# Side-chain replacements in an antibody Fv modelled against a bacterial PTS EIIB domain

The target, a bacterial PTS EIIB type-2 domain-containing protein, had the sequence: MTFLVSCANGAGTSLMMKLTLEKVIKRNNIQCSKVHHCSLSEGKGQAKMFDVTLCPLAFIKEFNQAIEAGKIVIGLKNPISDKEMEERLKENGII

The starting antibody Fv had the sequence: VH: EVQLVESGGGLVQPGGSLRLSCAASGFTISDHEMNWVRQAPGKGLEWVGQIRNKLRSSTTHYAESVKGRFTISRDDSKNSLYLQMNSLKTEDTAVYYCARGLYYSVIDDYWGQGTTVTVSS VL: DIVMTQTPLSLSVTPGQPASISCKSSQSLVNYLGVNALNWVLQKPGQSPQRLIYEASKRDSGVPDRFSGSGSGTDFTLKISRVEAEDVGVYYCMQSKKLITFGQGTKLEIK

Predicted complex (target, then binder):
Amino acid sequence: MTFLVSCANGAGTSLMMKLTLEKVIKRNNIQCSKVHHCSLSEGKGQAKMFDVTLCPLAFIKEFNQAIEAGKIVIGLKNPISDKEMEERLKENGII
Amino acid sequence: EVQLVESGGGLVQPGGSLRLSCAASGFTISDHEMNWVRQAPGKGLEWVGQIRNKLRSSTTHYAESVKGRFTISRDDSKNSLYLQMNSLKTEDTAVYYCARGLYYSVIDDYWGQGTTVTVSS
Amino acid sequence: DIVMTQTPLSLSVTPGQPASISCKSSQSLVNYLGVNALNWVLQKPGQSPQRLIYEASKRDSGVPDRFSGSGSGTDFTLKISRVEAEDVGVYYCMQSKKLITFGQGTKLEIK
Repeated sequence: MTFLVSCANGAGTSLMMKLTLEKVIKRNNIQCSKVHHCSLSEGKGQAKMFDVTLCPLAFIKEFNQAIEAGKIVIGLKNPISDKEMEERLKENGII
Repeated sequence: EVQLVESGGGLVQPGGSLRLSCAASGFTISDHEMNWVRQAPGKGLEWVGQIRNKLRSSTTHYAESVKGRFTISRDDSKNSLYLQMNSLKTEDTAVYYCARGLYYSVIDDYWGQGTTVTVSS
Repeated sequence: DIVMTQTPLSLSVTPGQPASISCKSSQSLVNYLGVNALNWVLQKPGQSPQRLIYEASKRDSGVPDRFSGSGSGTDFTLKISRVEAEDVGVYYCMQSKKLITFGQGTKLEIK
């Protein structure tokens, strides 16, 4: 399973989201081959090449093409909350 | 072009079994959540159940009225959705539709033409 | 367990006149994405259902702009600004926040 983490500026926050997600992946023994982080503008074009994309909730509509291709897109109110990530992953049948 | 075609409807006695099929074309069925919806004669629409896409572990959910009697499955090699109906009751008499995208705000809604199931002595 | 209640259940309208259908839910339909998971579905005579409105107010492709949806939370309305003969059928509201539940339907007829 491959993950994309995308945030508006792409630098600090997307890296923090990635590190938080990697902690959640390890804690839950999720089978994961890749976690990539990027800006929102890069993520819009790349998301359909990943199984799961995480982004801030405010930007979830930017990933409509990935949703139409059958990919999972998760919006987070707090992008660095491991608890929220875990809840959303459970709701989507990943955990 | 997206197309959904139901088949397998017919006449069956109470307590009997029937398997409905839904053939999908124009998209990969395992990438999408699929639903069964039914309509009894002269009545409104009633949701029957769903199967989630493969990334969401293909989990299934059912309306309380059919839970334990109906089973939804998918055959990815045939790009087809199935509804196995057991212990049929007269109240299961309806037209059965398969549908894609009923609740995704960004995905167009697609319904098949329906297949008729009649449960009668 | 979300109950959907439509009013009226039947509506007879003179061509060219407006029509309005109310839908109320037993719980808020605002989902975790912050959108109202309320849809309007039309079944024309002898046809399969088709969605007209999603997210309470957004029209599906090919749906005429005389159809408009409004409301939020638990109270929603479908309006047809000028009813035409082709609008005949049964209109259902449908929640998609927790699985799927339909309203009872509103039959629209031309008088």

Binder residues are marked HC (heavy chain) or LC (light chain) and numbered sequentially along each chain, without an antibody numbering scheme. All structures and binding outcomes described here were computed rather than measured.

The site combined helices, loops and strand residues. In CDR-H2, HC L55 and R56 lay against target I72 and its surroundings, while HC R52, N53 and S57 hydrogen-bonded to the target backbone. CDR-H3 met the helix carrying target N64, I67 and E68, and CDR-L1 reached target L57, I60 and R88. Each variant was built on and compared with the best design so far, called the reference.

## Round 1

HC S57N/Y104N replaced a serine hydrogen-bonded to the backbone of target G93 and a tyrosine with no lasting contact. Predicted affinity rose, and the variant became the reference. HC N57 kept the bond, while HC N104 grazed target I67. A small polar side chain may suit HC 104, although the two effects were not separated.

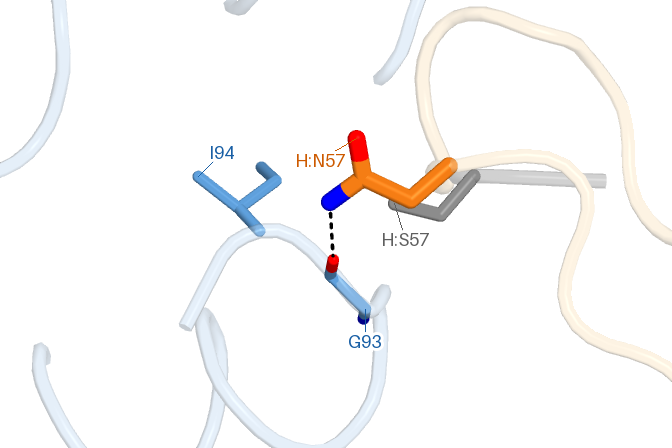
HC S57N beside target G93 and I94, with the old side chain gray, the new one orange and target residues blue. Throughout, dashed lines are the polar contacts of just the one model drawn; a bond that most other predictions lack is treated as absent in the text.

## Round 2

HC D108K/D109F exchanged two CDR-H3 aspartates, neither in steady contact with the target. The pair was computed to enhance affinity and was carried forward. Neither new residue engaged the target, although the starting bond from HC N53 to the backbone of target G70 reappeared. An indirect effect on loop shape or local charge was plausible.

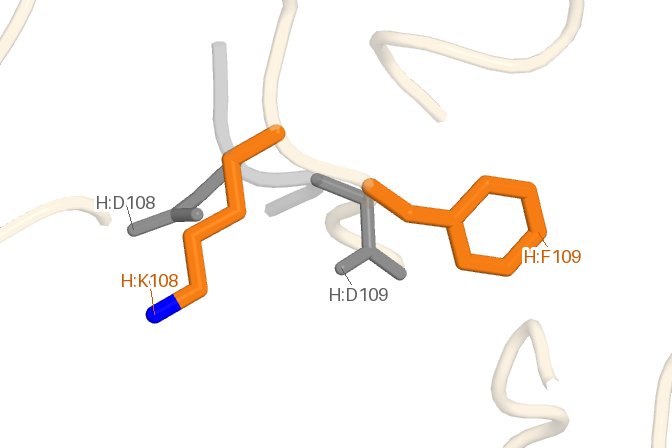
HC D108K/D109F, with no target residue near enough to draw.

## Round 3

HC R52K/V106Q altered an arginine that bonded to the backbone of target E91 and rested on N92, and a valine seated against target N64, I67 and E68. The predicted verdict on binding was strongly unfavorable. HC K52 lost contact and HC Q106 only brushed target K61 and N64, although HC Y103 and N104 settled against target I67. Lysine probably could not reproduce arginine's bonding geometry, and glutamine may have fitted the helix poorly.

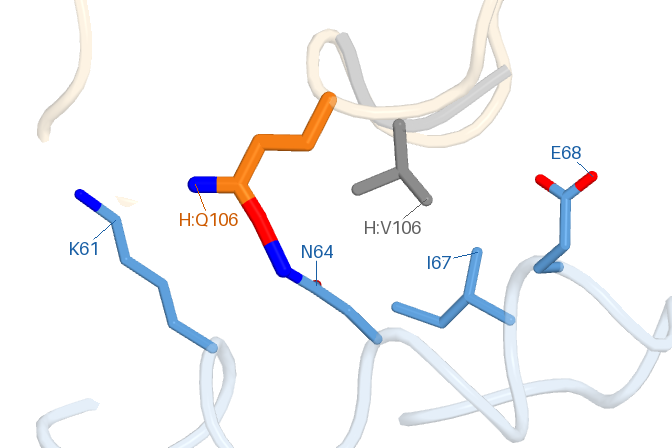
HC V106Q with target K61, N64, I67 and E68.

## Round 4

HC L55K/N57G replaced a leucine lying against target D51, K71 and I72 and an asparagine that, in this reference, only skimmed target G93. The variant was predicted to bind far more loosely. No reliable pose emerged, so its contacts were unknown. Placing a positive charge beside target K71 and loosening the loop with glycine were both possible causes.

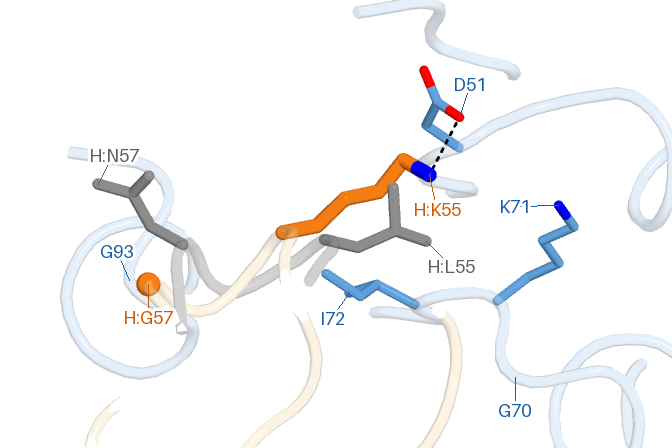
HC L55K/N57G with target D51, G70, K71, I72 and G93.

## Round 5

HC R56Y was paired with LC L33F. The arginine had lain across target I72 and N92, hydrogen-bonding to the latter, and the leucine had touched target L57. Bearing these replacements, the binder was expected to bind much less strongly. It could not be placed with confidence, though rigid rings may have been hard to accommodate at either position.

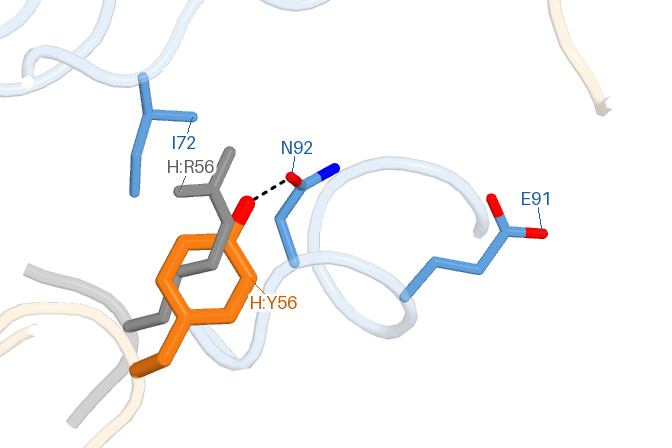
HC R56Y with target I72, E91 and N92.

## Round 6

HC I107D/K108S changed an isoleucine resting on target I67 and a lysine without a stable partner. Computed affinity fell sharply. HC D107 retained only a glancing contact with target I67, and HC S108 made none. A carboxylate may have been unwelcome beside that hydrophobic residue and the acidic target E68, and losing the lysine could have added to the cost.

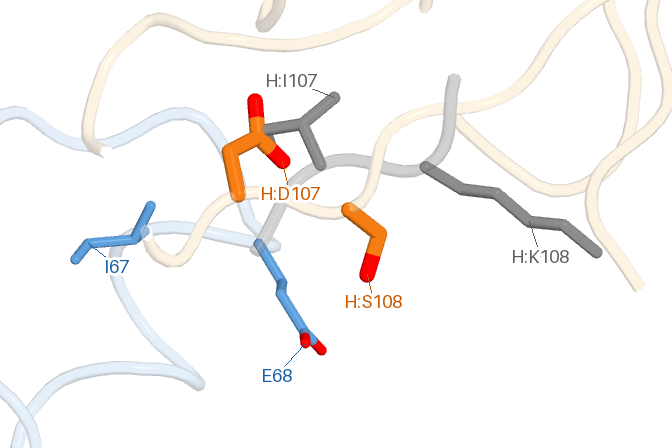
HC I107D/K108S with target I67 and E68.

## Round 7

HC R52K/N104I replaced the arginine engaging target E91 and N92 and the asparagine at the edge of target I67. The pair was modelled as strongly affinity-reducing. HC I104 packed against target I67 and HC Y103 bonded to the backbone of target V73, but HC K52 again held no contact. This repeated loss suggested that the arginine mattered more than the added packing.

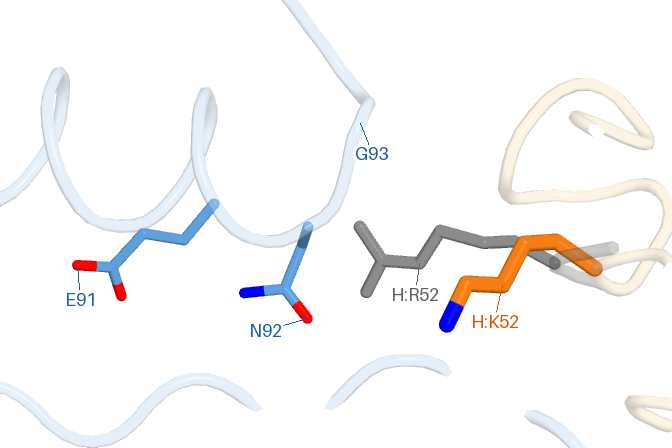
HC R52K with target E91, N92 and G93.

## Round 8

HC R56F accompanied LC Y32D. The arginine had engaged target I72 and N92, while the tyrosine had leaned on target R88 and bonded through its own backbone to target K77. The binding prediction was decidedly unfavorable. The pose was too uncertain to read, but phenylalanine cannot make arginine's side-chain hydrogen bonds, and aspartate lacks tyrosine's broad packing surface. Either could have contributed.

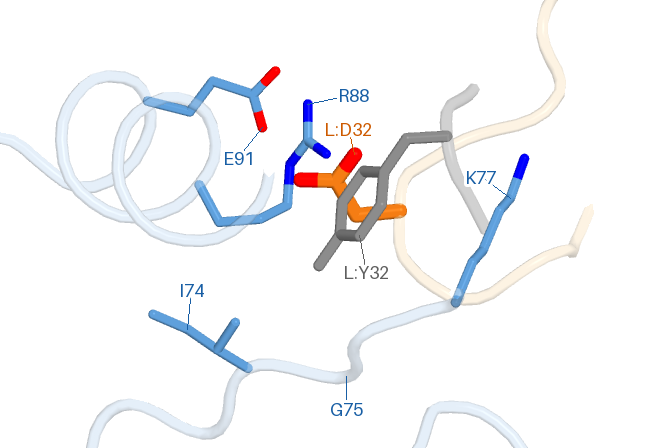
LC Y32D, with the variant laid onto the earlier design's pose, near target I74, G75, K77, R88 and E91.

## Round 9

HC D31V and LC Y32E replaced an aspartate grazing target A69 and G70 and the tyrosine beside target K77 and R88. Binding was predicted to be looser. HC V31 kept the same faint contacts, whereas LC E32 lost the tyrosine's partners and lay near target E91. Lost packing and repulsion between the carboxylates offered the likeliest explanation.

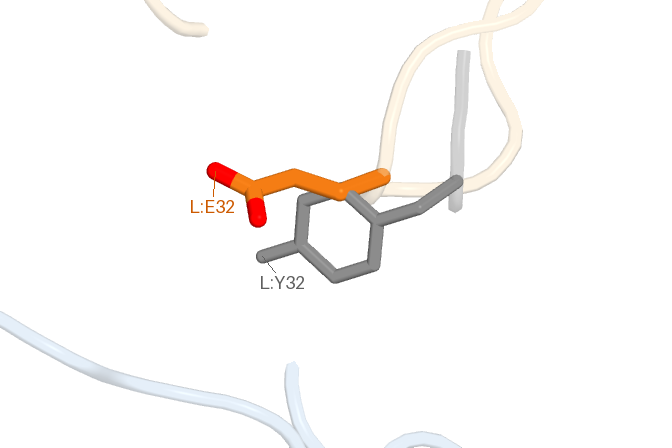
LC Y32E, with the old binder laid onto the new pose and no target residue close enough to draw.

## Round 10

HC R56W and LC L33D changed the arginine spanning target I72 and N92 and the leucine on target L57. With both in place, modelled binding was much weaker. The new residues kept those packing partners, and LC Y32 gained contacts with target K77 and E84. However, the hydrogen bond to target N92 vanished, as did that from HC R52 to target E91, suggesting that packing alone could not hold CDR-H2 properly.

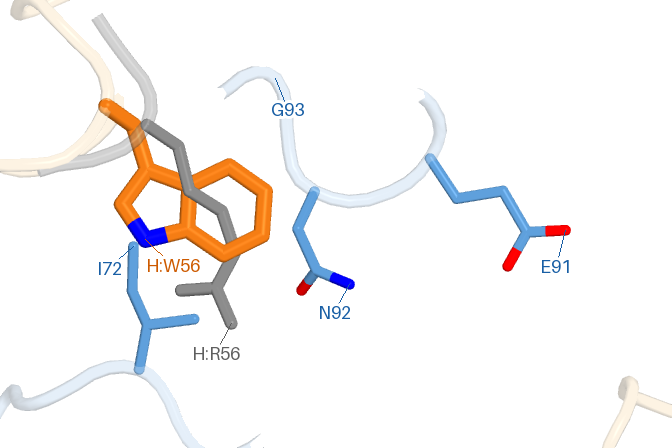
HC R56W with target I72, E91, N92 and G93.

## Round 11

HC R52P/R56Q removed both arginines, which had hydrogen-bonded to the target at E91 and N92 respectively. Predicted affinity dropped steeply, and no dependable pose was obtained. Proline may have distorted the loop while removing a donor, and glutamine, though polar, lacks arginine's reach and charge.

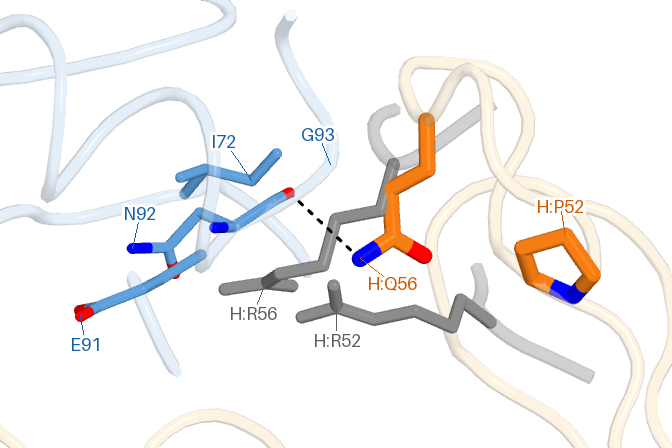
HC R52P/R56Q with target I72, E91, N92 and G93.

## Round 12

HC H32N and LC K58Q replaced a histidine lightly touching target E68 and a lysine close to the like-charged target K61. The combination was computed to reduce affinity. Neither new residue made steady contact. Relieving the apparent repulsion thus brought no net benefit, and the contacts did not clearly explain the decline.

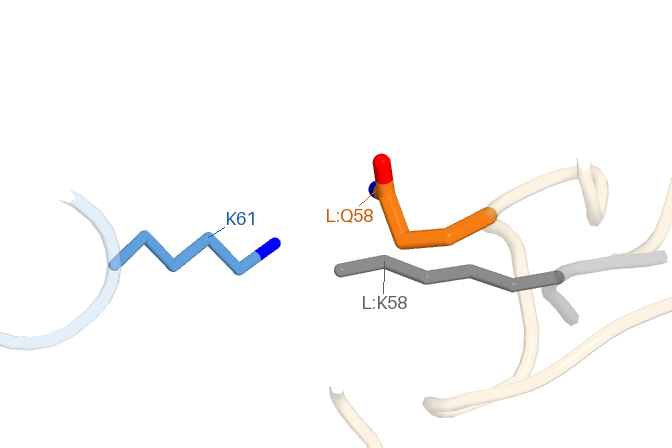
LC K58Q with target K61.

## Round 13

HC R56V/N104L exchanged the arginine on target I72 and N92 and the asparagine bordering target I67. The computed verdict was markedly unfavorable. HC V56 touched only target G93, and HC N53 lost its bond to target G70. HC L104 packed against target I60 and I67, and HC Y103 bonded to target V73 and N92, but these gains apparently could not offset a disturbed CDR-H2.

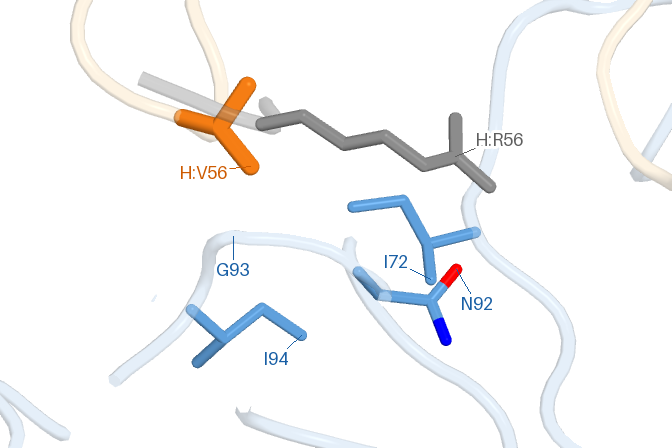
HC R56V with target I72, N92, G93 and I94.

## Round 14

HC Y103E/I107V replaced a tyrosine lacking steady contact and the isoleucine on target I67. The variant was predicted to bind more tightly and succeeded the round 2 design as the reference. HC E103 made no lasting contact and HC V107 only grazed target I67, so the contacts did not explain the gain. Unlike the earlier aspartate, valine kept HC 107 nonpolar, which may have made it acceptable.

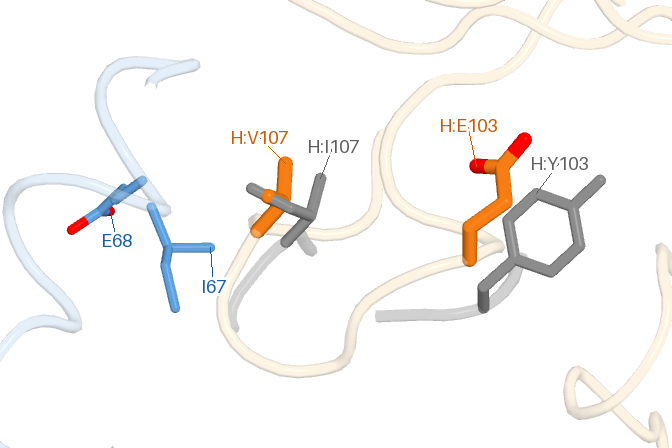
HC Y103E/I107V with target I67 and E68.

## Round 15

HC L55M and LC E55D altered the leucine against target D51, K71 and I72 and a glutamate just reaching target K61. So modified, the binder was expected to bind far less strongly. HC M55 retained target D51 and I72 but lost K71, and LC D55 made no steady contact. Leucine's branched shape, glutamate's reach towards a positive charge, or both may have mattered.

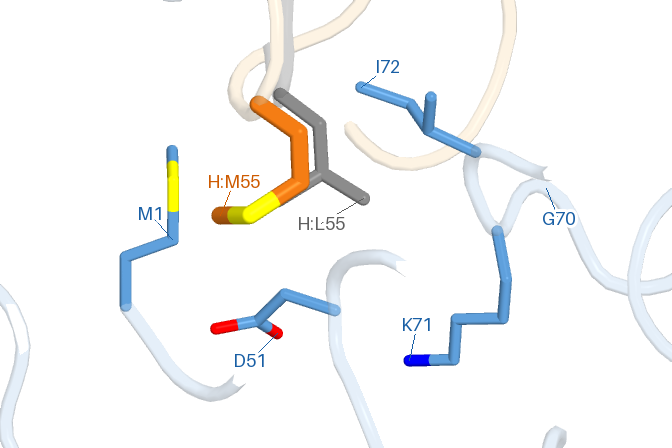
HC L55M with target M1, D51, G70, K71 and I72.

## Round 16

HC D31I/N104V replaced two polar residues in light contact, the first with target A69 and G70 and the second with target I67. Modelled affinity went down substantially. HC I31 remained peripheral, HC V104 packed against target I67, and LC Y32 moved from target R88 to I60. That distant change suggested that the new side chains had shifted the seating of the Fv.

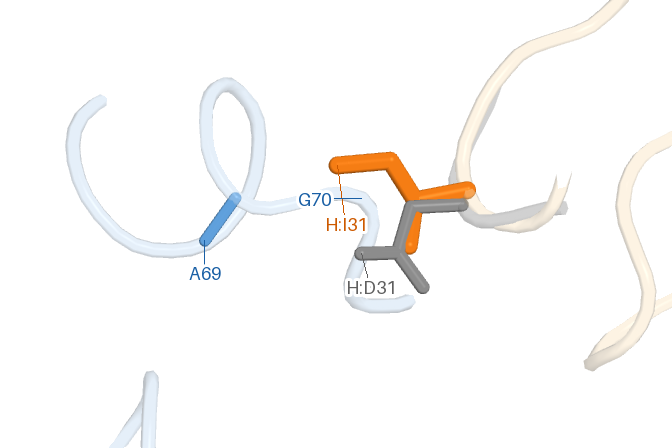
HC D31I with target A69 and G70.

## Round 17

HC N57S/V106G changed the asparagine bonded to the backbone of target G93 and the valine on target N64, I67 and E68. The pair was predicted to reduce affinity greatly. HC S57 preserved the bond and HC R52 gained packing against target N92, but HC G106 merely brushed target E68. Loss of the valine's fit against the helix was the more probable cause.

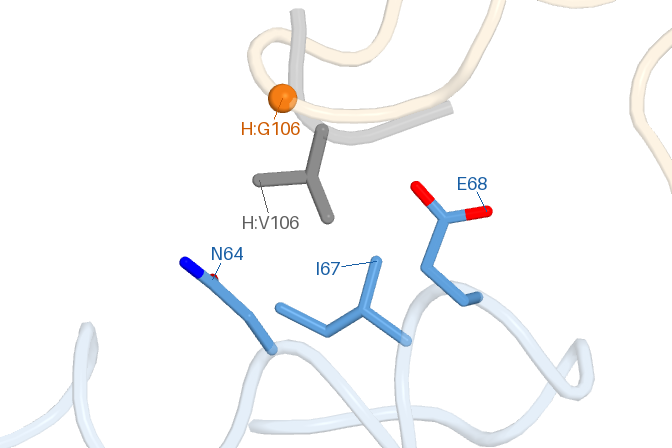
HC V106G with target N64, I67 and E68.

## Round 18

HC K108D and LC L33Y replaced a lysine without steady contact and the leucine on target L57. The predicted effect on binding was highly unfavorable. HC D108 remained unengaged, LC Y33 covered target L57 and I60, and HC R52 added packing against target N92. These contacts did not account for the loss, although restoring the aspartate may have undone part of the gain from round 2.

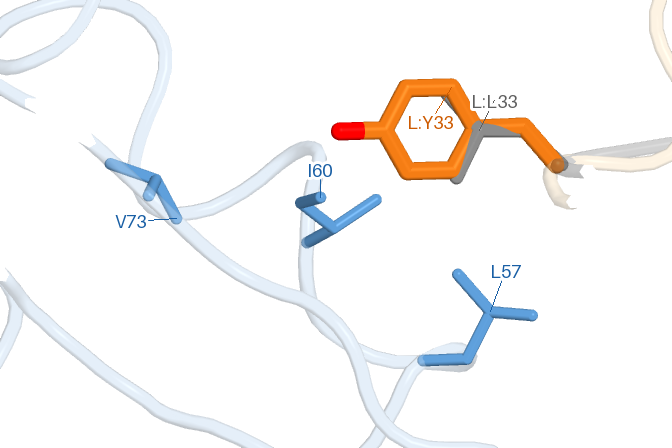
LC L33Y with target L57, I60 and V73.

## The resulting design and the preferences of the site

The best design overall carried HC S57N/Y103E/Y104N/I107V/D108K/D109F, from rounds 1, 2 and 14, with the light chain unchanged. Its predicted binding was far better than that of the starting Fv, and its interface was modelled with moderate confidence.

Its sequence was: VH: EVQLVESGGGLVQPGGSLRLSCAASGFTISDHEMNWVRQAPGKGLEWVGQIRNKLRNSTTHYAESVKGRFTISRDDSKNSLYLQMNSLKTEDTAVYYCARGLENSVVKFYWGQGTTVTVSS VL: DIVMTQTPLSLSVTPGQPASISCKSSQSLVNYLGVNALNWVLQKPGQSPQRLIYEASKRDSGVPDRFSGSGSGTDFTLKISRVEAEDVGVYYCMQSKKLITFGQGTKLEIK

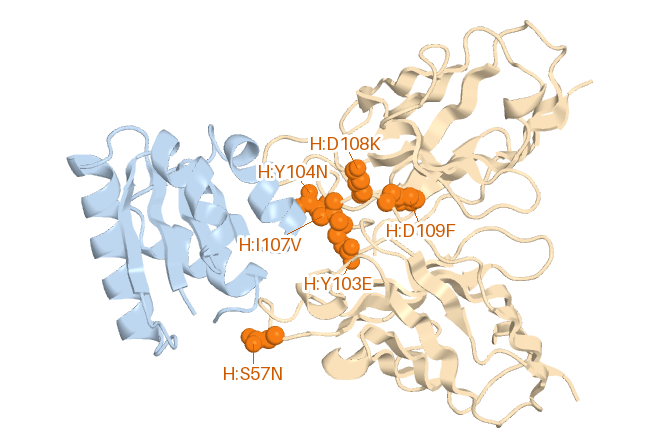
The whole final complex, with the target pale blue, the binder pale orange and side chains differing from the start as orange spheres.

Because replacements came in pairs, the preferences of single positions remained inferences. The predictions favored an interface anchored by CDR-H2, with arginine at HC 52 to reach the backbone of target E91, leucine at HC 55 to fit target D51, K71 and I72, and arginine at HC 56 to combine packing with a hydrogen bond to target N92. Small polar residues at HC 53 and 57 supplied further bonds to the target backbone. Elsewhere they favored a compact hydrophobic valine at HC 106 against the helix around target I67, tyrosine at LC 32 beside target R88, and leucine at LC 33 on target L57.

Around these anchors, the favored CDR-H3 had a small polar residue at HC 104 and a nonpolar one at HC 107, together with HC E103, K108 and F109, which made no steady contact. The predictions argued against replacing either anchoring arginine, placing acids at LC 32, LC 33, HC 107 or HC 108, and adding hydrophobic bulk at HC 104. Even conservative replacements at the anchors accompanied large predicted losses, and extra contacts elsewhere did not rescue any variant in which an anchor had been changed.